Engineer: The target is the cytochrome b5 heme-binding domain of Xenopus tropicalis neuferricin: GRLMSKEELSVYDGGPGSSGIYLAILGQVFDVHKGSKHYGPGGSYSFFAGKDASRAYMTGDFTEKGLVDDVTELSPLQMLHLHNWLSFYQQNYITIGKLT

The starting design is a 90-residue minibinder: MSEEAKKLVKEVKENLEKLKENHNLVPEIQDKIARLADEEYYDEAIELAEEYIKKLKEMDQNDELTKSYIKFAKGELKVVKKMKEEAEKQ

Here is the predicted structure of the unmutated complex.
């Protein structure tokens, strides 16, 4: 798999001129173009495009401060269910690689 | 309403009846509500999101995971309402 920085990830935001729509969860990067109605401009999950969704899935904070990979404050049960989201992405979307 | 959208509404309602017994249904519920909103079935998505929040509030409120699901669901509901408002401006 490809190794990708957060800066590189941010380029794949579905915006004008972007090469695609990616997001990251628990250190894994997914191509979500099949869900472009969700993740593309104007979609109900467009805030995840080009971002790490790990923290925001548990906090509901969709601002730039909340769209980060820092999960250190999450309880073990919250982490277990975040892995359920990871499994959902693994089953439904193409894995690109890992965040560095 | 399309046949695909009718199927999504039915599936979400079925999942909501099972939610207390199976929290693994959360990603599917949230994804299907988002799919309805993205297909411009805003009223249906809003109604289901509100029902989902109501079901979550019937669960153990001392559970951190349940609190997290409610927080996310409320955020999603705000997004869908905003999508509806933007669509009505056109």
């Amino acid at each position: 798999g490809r190794l990708m920085s957060k800066e590189e990830l941010s380029v794949y935001d579905g915006g004008p001129g972007s090469s695609g729509i990616y997001l990251a969860i628990l250190g894994q990067v997914f191509d979500v173009h099949k869900g472009s109605k969700h993740y593309g401009p104007g979609g109900s999950y467009s805030f995840f495009a080009g971002k790490d969704a790990s923290r925001a899935y548990m906090t509901g904070d969709f601002t730039e401060k909340g769209l980060v990979d820092d999960v250190t404050e999450l309880s073990p049960l919250q982490m277990l269910h975040l892995h359920n989201w990871l499994s959902f992405y693994q089953q439904n979307y193409i894995t690109i690689g890992k965040l560095t | 309403m399309s046949e695909e959208a009718k199927k999504l509404v039915k599936e979400v309602k079925e999942n909501l009846e099972k939610l207390k017994e199976n929290h693994n249904l959360v990603p599917e519920i949230q994804d299907k509500i988002a799919r309805l909103a993205d297909e411009e079935y805003y009223d249906e998505a809003i109604e289901l999101a509100e029902e989902y929040i109501k079901k979550l509030k019937e669960m153990d409120q001392n559970d951190e995971l349940t609190k997290s699901y409610i927080k996310f669901a409320k955020g999603e509901l705000k997004v869908v309402k905003k999508m509806k408002e933007e669509a009505e401006k056109q």

How does it sit?

Analyst: Its second helix lies against target Lys37, His38, Ser44, Trp85 and Phe88. Its fourth runs from target Leu77 and His81 past an aromatic cluster that includes Tyr45 and Phe62. All structures and binding outcomes here are computational estimates, and none has been measured.

Engineer: With that design as the reference, what does p.Asp38Asn + p.Ser68Asp do?

Analyst: Binder Asp38 touches target Lys37 and hydrogen-bonds to His38 and Ser44, while binder Ser68 bonds to target Gln78 and the Met58 backbone. The mutant is a poorer predicted binder, with no reliable placement. Either polar network could be disrupted.

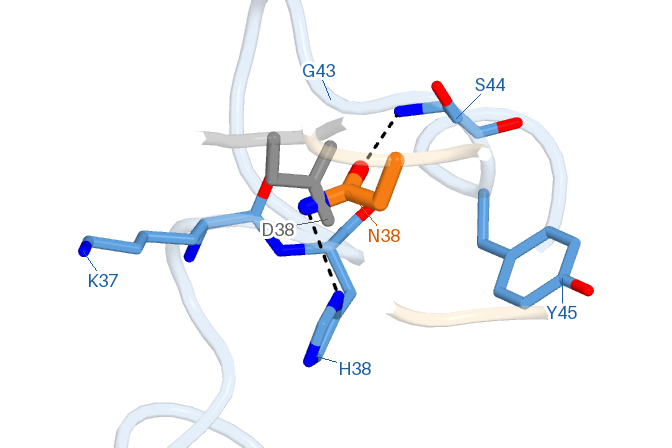
The p.Asp38Asn site, with the old side chain gray, the new one orange, and target residues including Lys37, His38 and Ser44 blue. In every panel, a dashed line is a polar contact in that particular model; some don't hold up in repeat predictions, and the text doesn't count them.

Engineer: And p.Asp38Asn + p.Leu65Lys?

Analyst: Alongside the same aspartate, this replaces a leucine resting on target Leu77 and His81. The pair is predicted to diminish binding. Its pose is uncertain, though losing a negative charge beside target Lys37 may contribute.

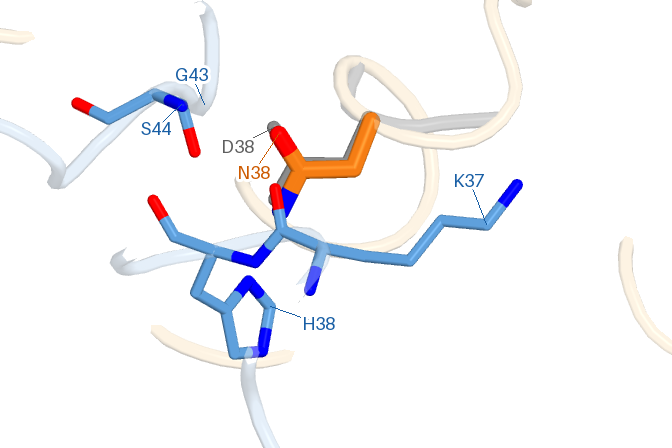
The p.Asp38Asn change overlaid on the reference pose, near target Lys37 and Ser44.

Engineer: What about p.Pro27Arg + p.Glu64Asp?

Analyst: Binder Pro27 sits against target Trp85 and Phe88, whereas Glu64 only grazes target Ser75 and Gln78. This is computed to be unfavorable. No dependable pose emerges, but a compact proline plausibly suits that aromatic surface better than a long, charged arginine.

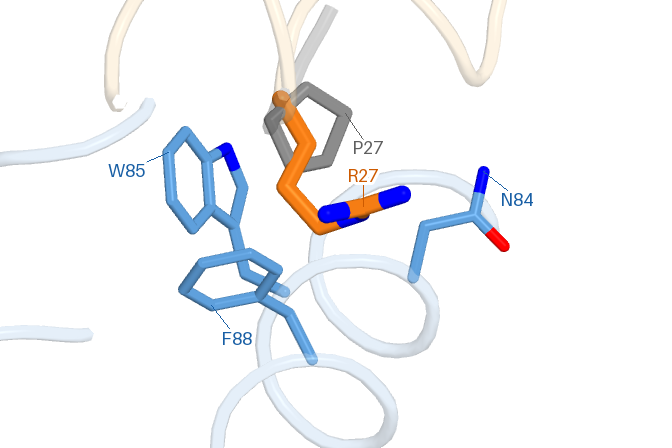
An overlay of p.Pro27Arg beside target Asn84, Trp85 and Phe88.

Engineer: How does p.Asp31Arg fare alone?

Analyst: The aspartate hydrogen-bonds to target His38 and touches Phe88. Replacing it gives a poorer predicted binder whose contacts are unclear. Arginine's side chain cannot accept a hydrogen bond as a carboxylate does, which may explain the loss.

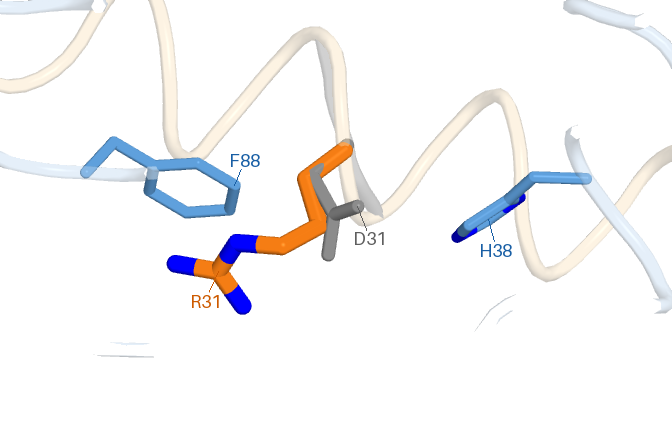
An overlay of p.Asp31Arg with target His38 and Phe88.

Engineer: What happens with p.Ala34Met + p.Asp38Arg?

Analyst: Binder Ala34 touches target Tyr45 and bonds through its backbone to target Ser44, also a partner of binder Asp38. These changes are predicted to diminish binding, and the placement is unresolved. Methionine may crowd the interface, or arginine may repel target Lys37.

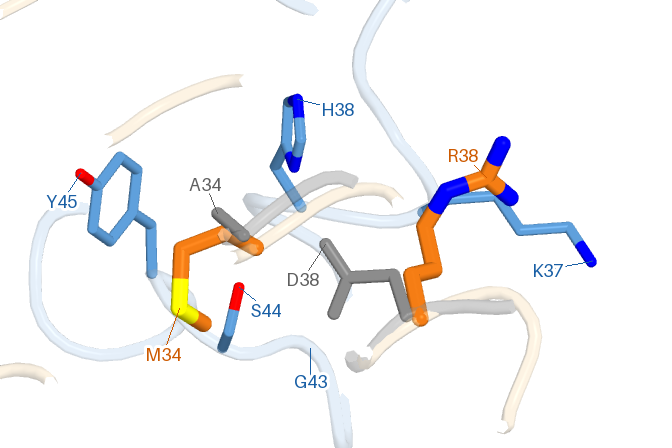
Both p.Ala34Met and p.Asp38Arg, overlaid near target Lys37, Ser44 and Tyr45.

Engineer: And p.Asn24Ile + p.Tyr69Trp?

Analyst: The asparagine hydrogen-bonds to target Asn84, and the tyrosine to target His81. The combination is computed to be unfavorable, without a trustworthy pose. Both original bonding groups disappear and tryptophan adds bulk, so the cause could lie at either position.

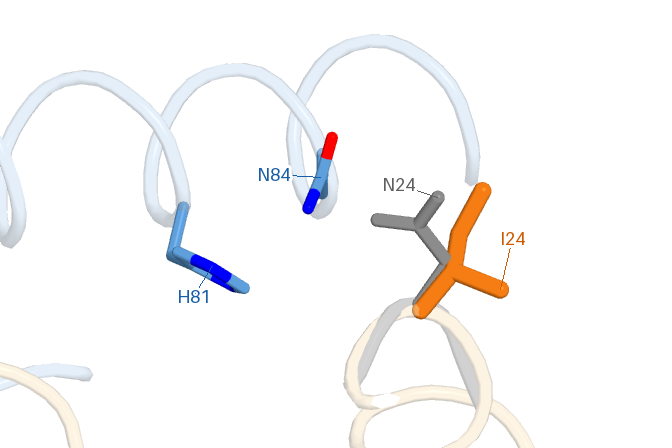
The p.Asn24Ile change superimposed near target His81 and Asn84.

Engineer: What of p.Glu64Ile + p.Phe72Ile?

Analyst: Binder Glu64 is peripheral, but Phe72 nestles among target Tyr45, Phe48, Tyr57 and Phe62. This mutant is a poorer predicted binder and cannot be placed reliably. A shorter, branched isoleucine probably fills the aromatic pocket less well, although its effect isn't isolated.

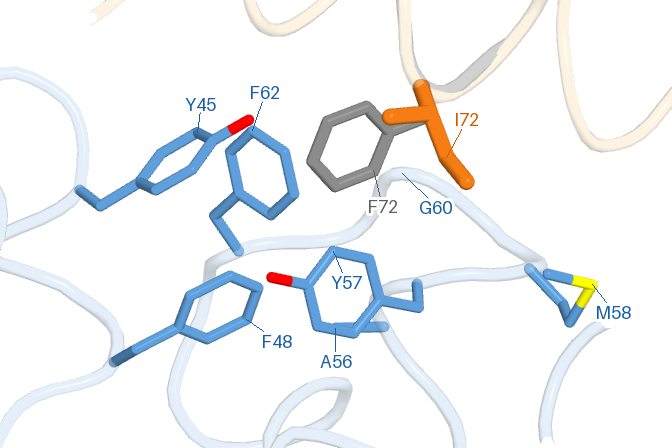
An overlay of p.Phe72Ile among target Tyr45, Phe48, Tyr57 and Phe62.

Engineer: How about p.Asp38Met + p.Ser68Thr?

Analyst: The aspartate bonds to target His38 and Ser44, the serine to target Met58 and Gln78. Changing both is predicted to diminish binding. The new geometry is uncertain, but methionine lacks the carboxylate, and threonine's extra methyl might displace its hydroxyl.

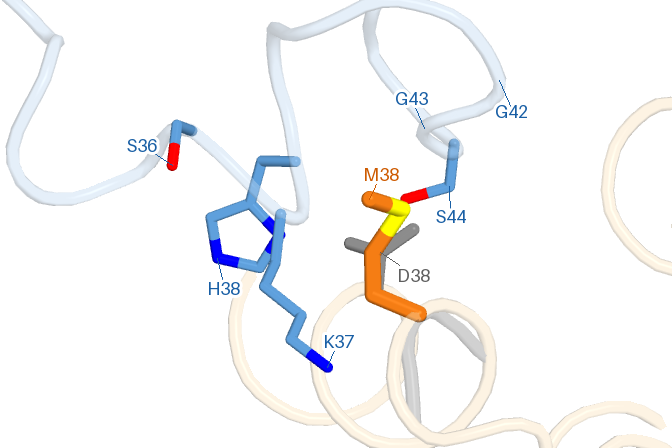
The p.Asp38Met change superimposed beside target Lys37, His38 and Ser44.

Engineer: What does p.Leu65Asn + p.Tyr69Gln do?

Analyst: Both original residues meet target His81, the leucine by packing and the tyrosine also by a hydrogen bond. The mutant is a far better predicted binder and becomes the reference. Binder Asn65 now hydrogen-bonds to target His81 and lies against Leu77 and Gln78. Binder Gln69 only brushes target Met58 and His81, and binder Pro27 gains contact with target Asn84. Moving the hydrogen bond to a short side chain while removing a bulky ring may let the helices settle better, but neither change can take the credit alone.

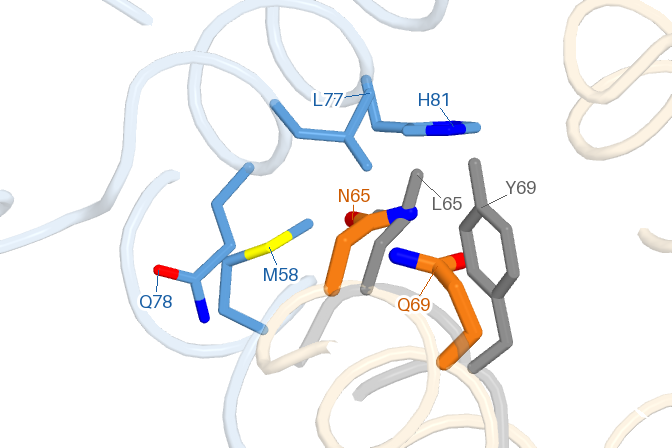
The p.Leu65Asn + p.Tyr69Gln sites with target Met58, Leu77, Gln78 and His81.

Engineer: Carrying those forward, what about p.Pro27Phe + p.Ala37Tyr?

Analyst: The proline now touches target Asn84, Trp85 and Phe88, while the alanine has no consistent target contact. The pair is computed to be strongly unfavorable, with no convincing pose. As with arginine, a larger residue at binder position 27 may not fit, though the tyrosine could also interfere.

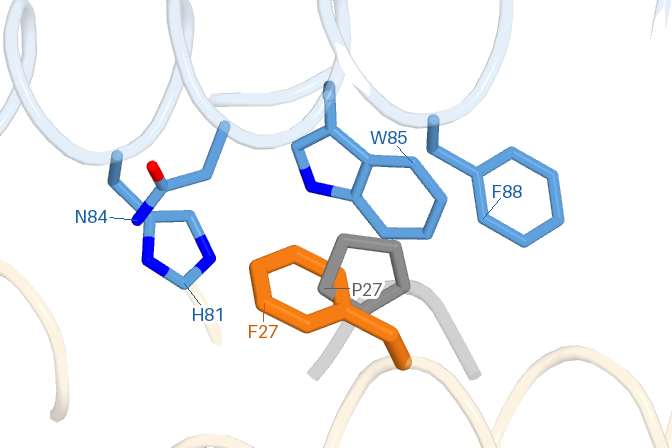
The p.Pro27Phe site beside target Asn84, Trp85 and Phe88.

Engineer: And p.Arg35Phe + p.Glu76Leu?

Analyst: The arginine leans on target His38, and the glutamate on target Ser44 and Tyr45. These changes are predicted to diminish binding sharply. Binder Phe35 still meets target His38, but Leu76 only skims target Tyr45 and Phe62. Looser packing may contribute, yet the contacts don't explain so large a drop.

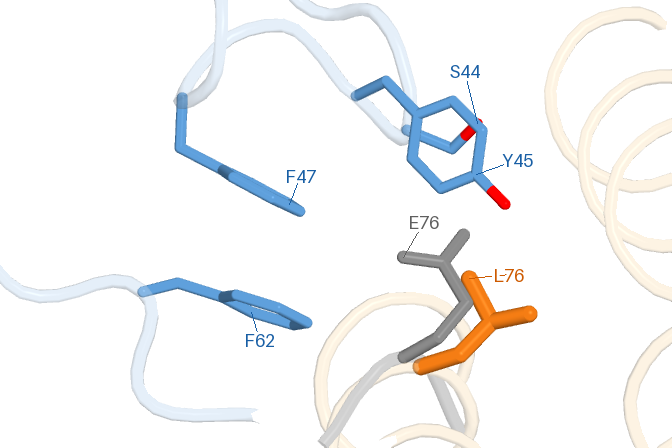
The p.Glu76Leu site near target Ser44, Tyr45 and Phe62.

Engineer: How does p.Phe72Met + p.Gly75Glu fare?

Analyst: Binder Phe72 occupies the aromatic pocket, with Gly75 just reaching target Gly60 and Phe62. The result is a much poorer predicted binder of uncertain placement. Methionine gives up ring packing, and glutamate may force a charge into a tight space.

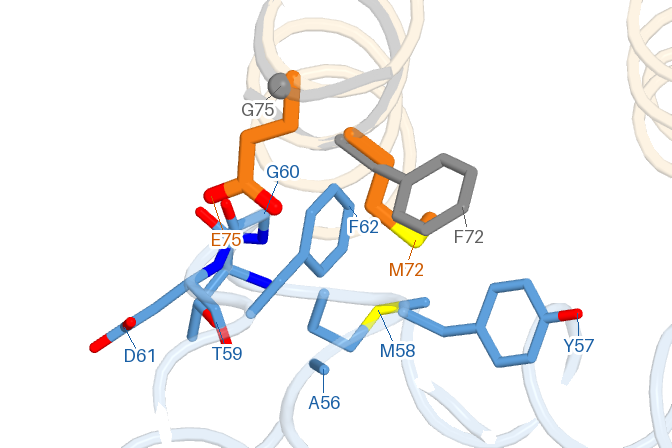
An overlay of p.Phe72Met + p.Gly75Glu near target Tyr57, Gly60 and Phe62.

Engineer: What happens with p.Asp38Glu + p.Gln69Lys?

Analyst: The aspartate bonds to target His38 and Ser44, and the glutamine lightly touches target Met58 and His81. This is computed to be highly unfavorable, leaving the pose unresolved. Glutamate keeps the charge, so its extra length may matter, unless the lysine is responsible.

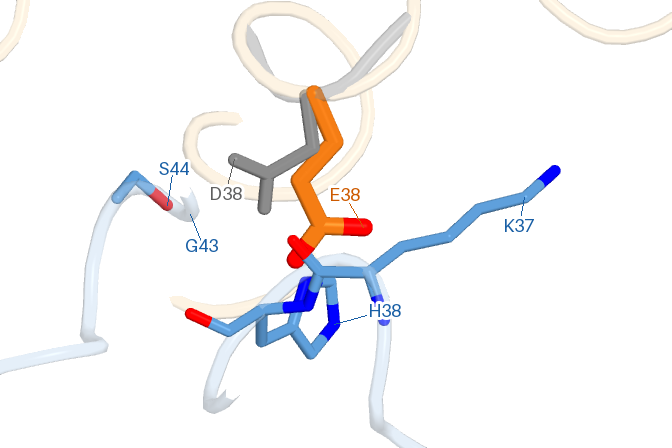
The p.Asp38Glu change superimposed by target Lys37, His38 and Ser44.

Engineer: What about p.Ala34Gly?

Analyst: In the current reference, the alanine simply rests against target Tyr45. The change is predicted to boost binding, and this mutant becomes the reference. Binder Gly34 gives up that contact but recovers the backbone hydrogen bond to target Ser44 seen in the starting design. Removing the methyl probably lets the backbone approach more easily, despite glycine's usual cost in a helix.

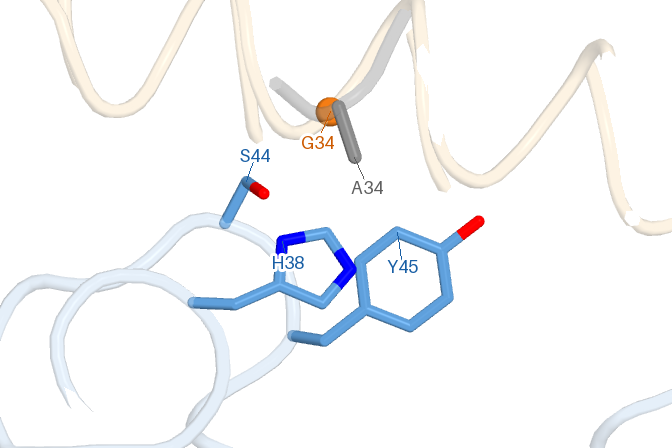
The p.Ala34Gly site with target His38, Ser44 and Tyr45.

Engineer: On that background, what does p.Glu64Gln + p.Phe72His do?

Analyst: The glutamate now lies against target Gln78, and the phenylalanine touches target Ala56 as well as the aromatic cluster. This is a far poorer predicted binder, lacking a reliable pose. Histidine may be too small and polar for the pocket, though again another change accompanies it.

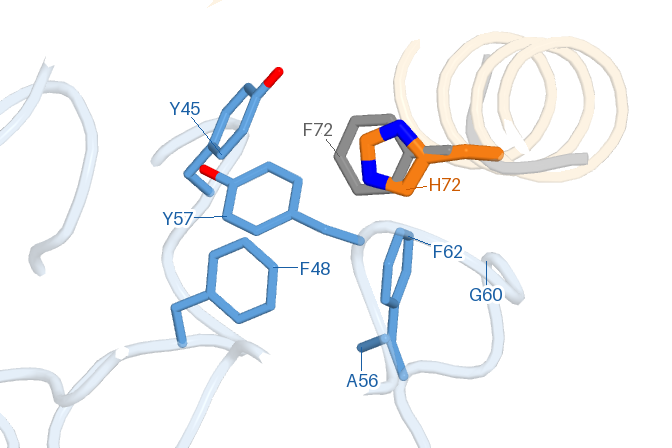
An overlay of p.Phe72His among target Tyr45, Phe48, Tyr57 and Phe62.

Engineer: And p.Asp38Gln by itself?

Analyst: The aspartate still sits against target Lys37 and bonds to His38 and Ser44. Glutamine is predicted to diminish binding greatly, and its contacts cannot be assigned. This isolates the position and, consistent with the earlier replacements, suggests that the site favors a side chain both short and acidic.

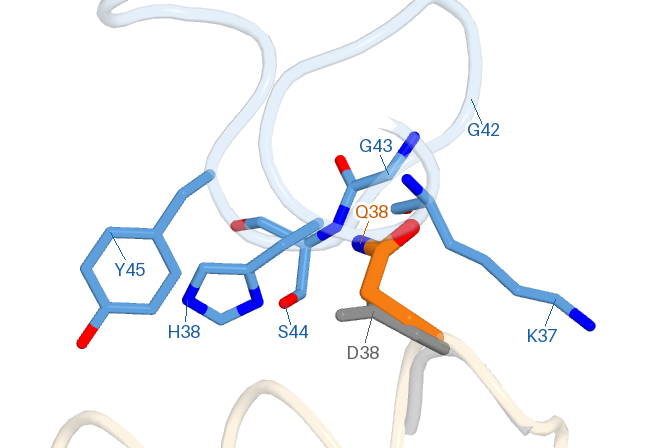
The p.Asp38Gln site beside target Lys37, His38 and Ser44.

Engineer: How about p.Ser68Tyr?

Analyst: The serine tucks against target Met58, bonding to its backbone and to target Gln78. Tyrosine is computed to be very unfavorable, with no dependable placement. Its hydroxyl probably reaches too far to make those bonds. A closely fitted site would also agree with the aspartate and threonine mutants.

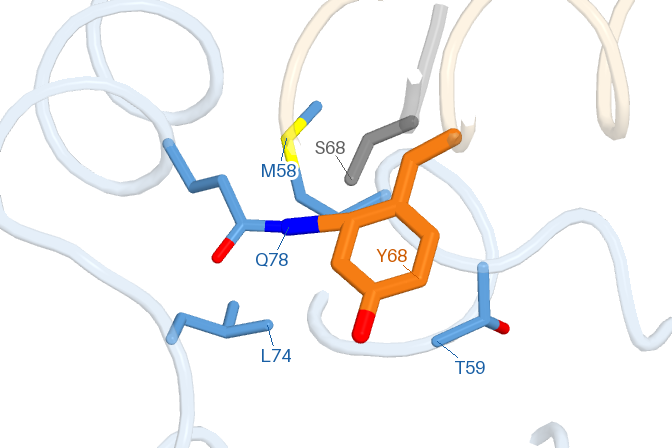
The p.Ser68Tyr site near target Met58, Thr59 and Gln78.

Engineer: Which design comes out best overall?

Analyst: The one carrying p.Ala34Gly + p.Leu65Asn + p.Tyr69Gln, a far better predicted binder than the start, with a confidently modelled interface: MSEEAKKLVKEVKENLEKLKENHNLVPEIQDKIGRLADEEYYDEAIELAEEYIKKLKEMDQNDENTKSQIKFAKGELKVVKKMKEEAEKQ

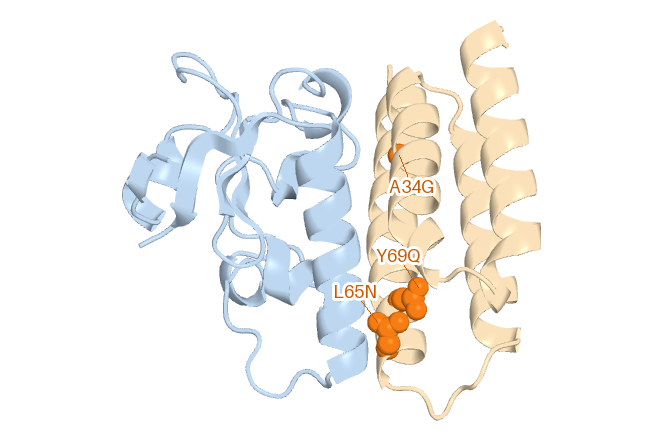
The final complex, with the target pale blue, the binder pale orange, and side chains that differ from the start as orange spheres.

Engineer: So what does this target want from a binder?

Analyst: On the binder's second helix, the predictions favor short acids: Asp38 for target Lys37, His38 and Ser44, and Asp31 for target His38. They also favor glycine at 34, against target Ser44. Compact Pro27 appears to suit target Trp85 and Phe88, while binder Glu39, never varied, forms a salt bridge with target Lys37.

On the fourth helix, they favor Phe72 in the target's aromatic pocket, the small hydroxyl of Ser68 between target Met58 and Gln78, and the amides Asn65 and Gln69 together beside target His81.

The clearest things to avoid in the binder are arginine at 31, glutamine at 38 and tyrosine at 68. The predictions also discourage enlarging Pro27, replacing Phe72, putting other residues at 38, and making 35 and 76 hydrophobic together, though that evidence comes only from paired changes.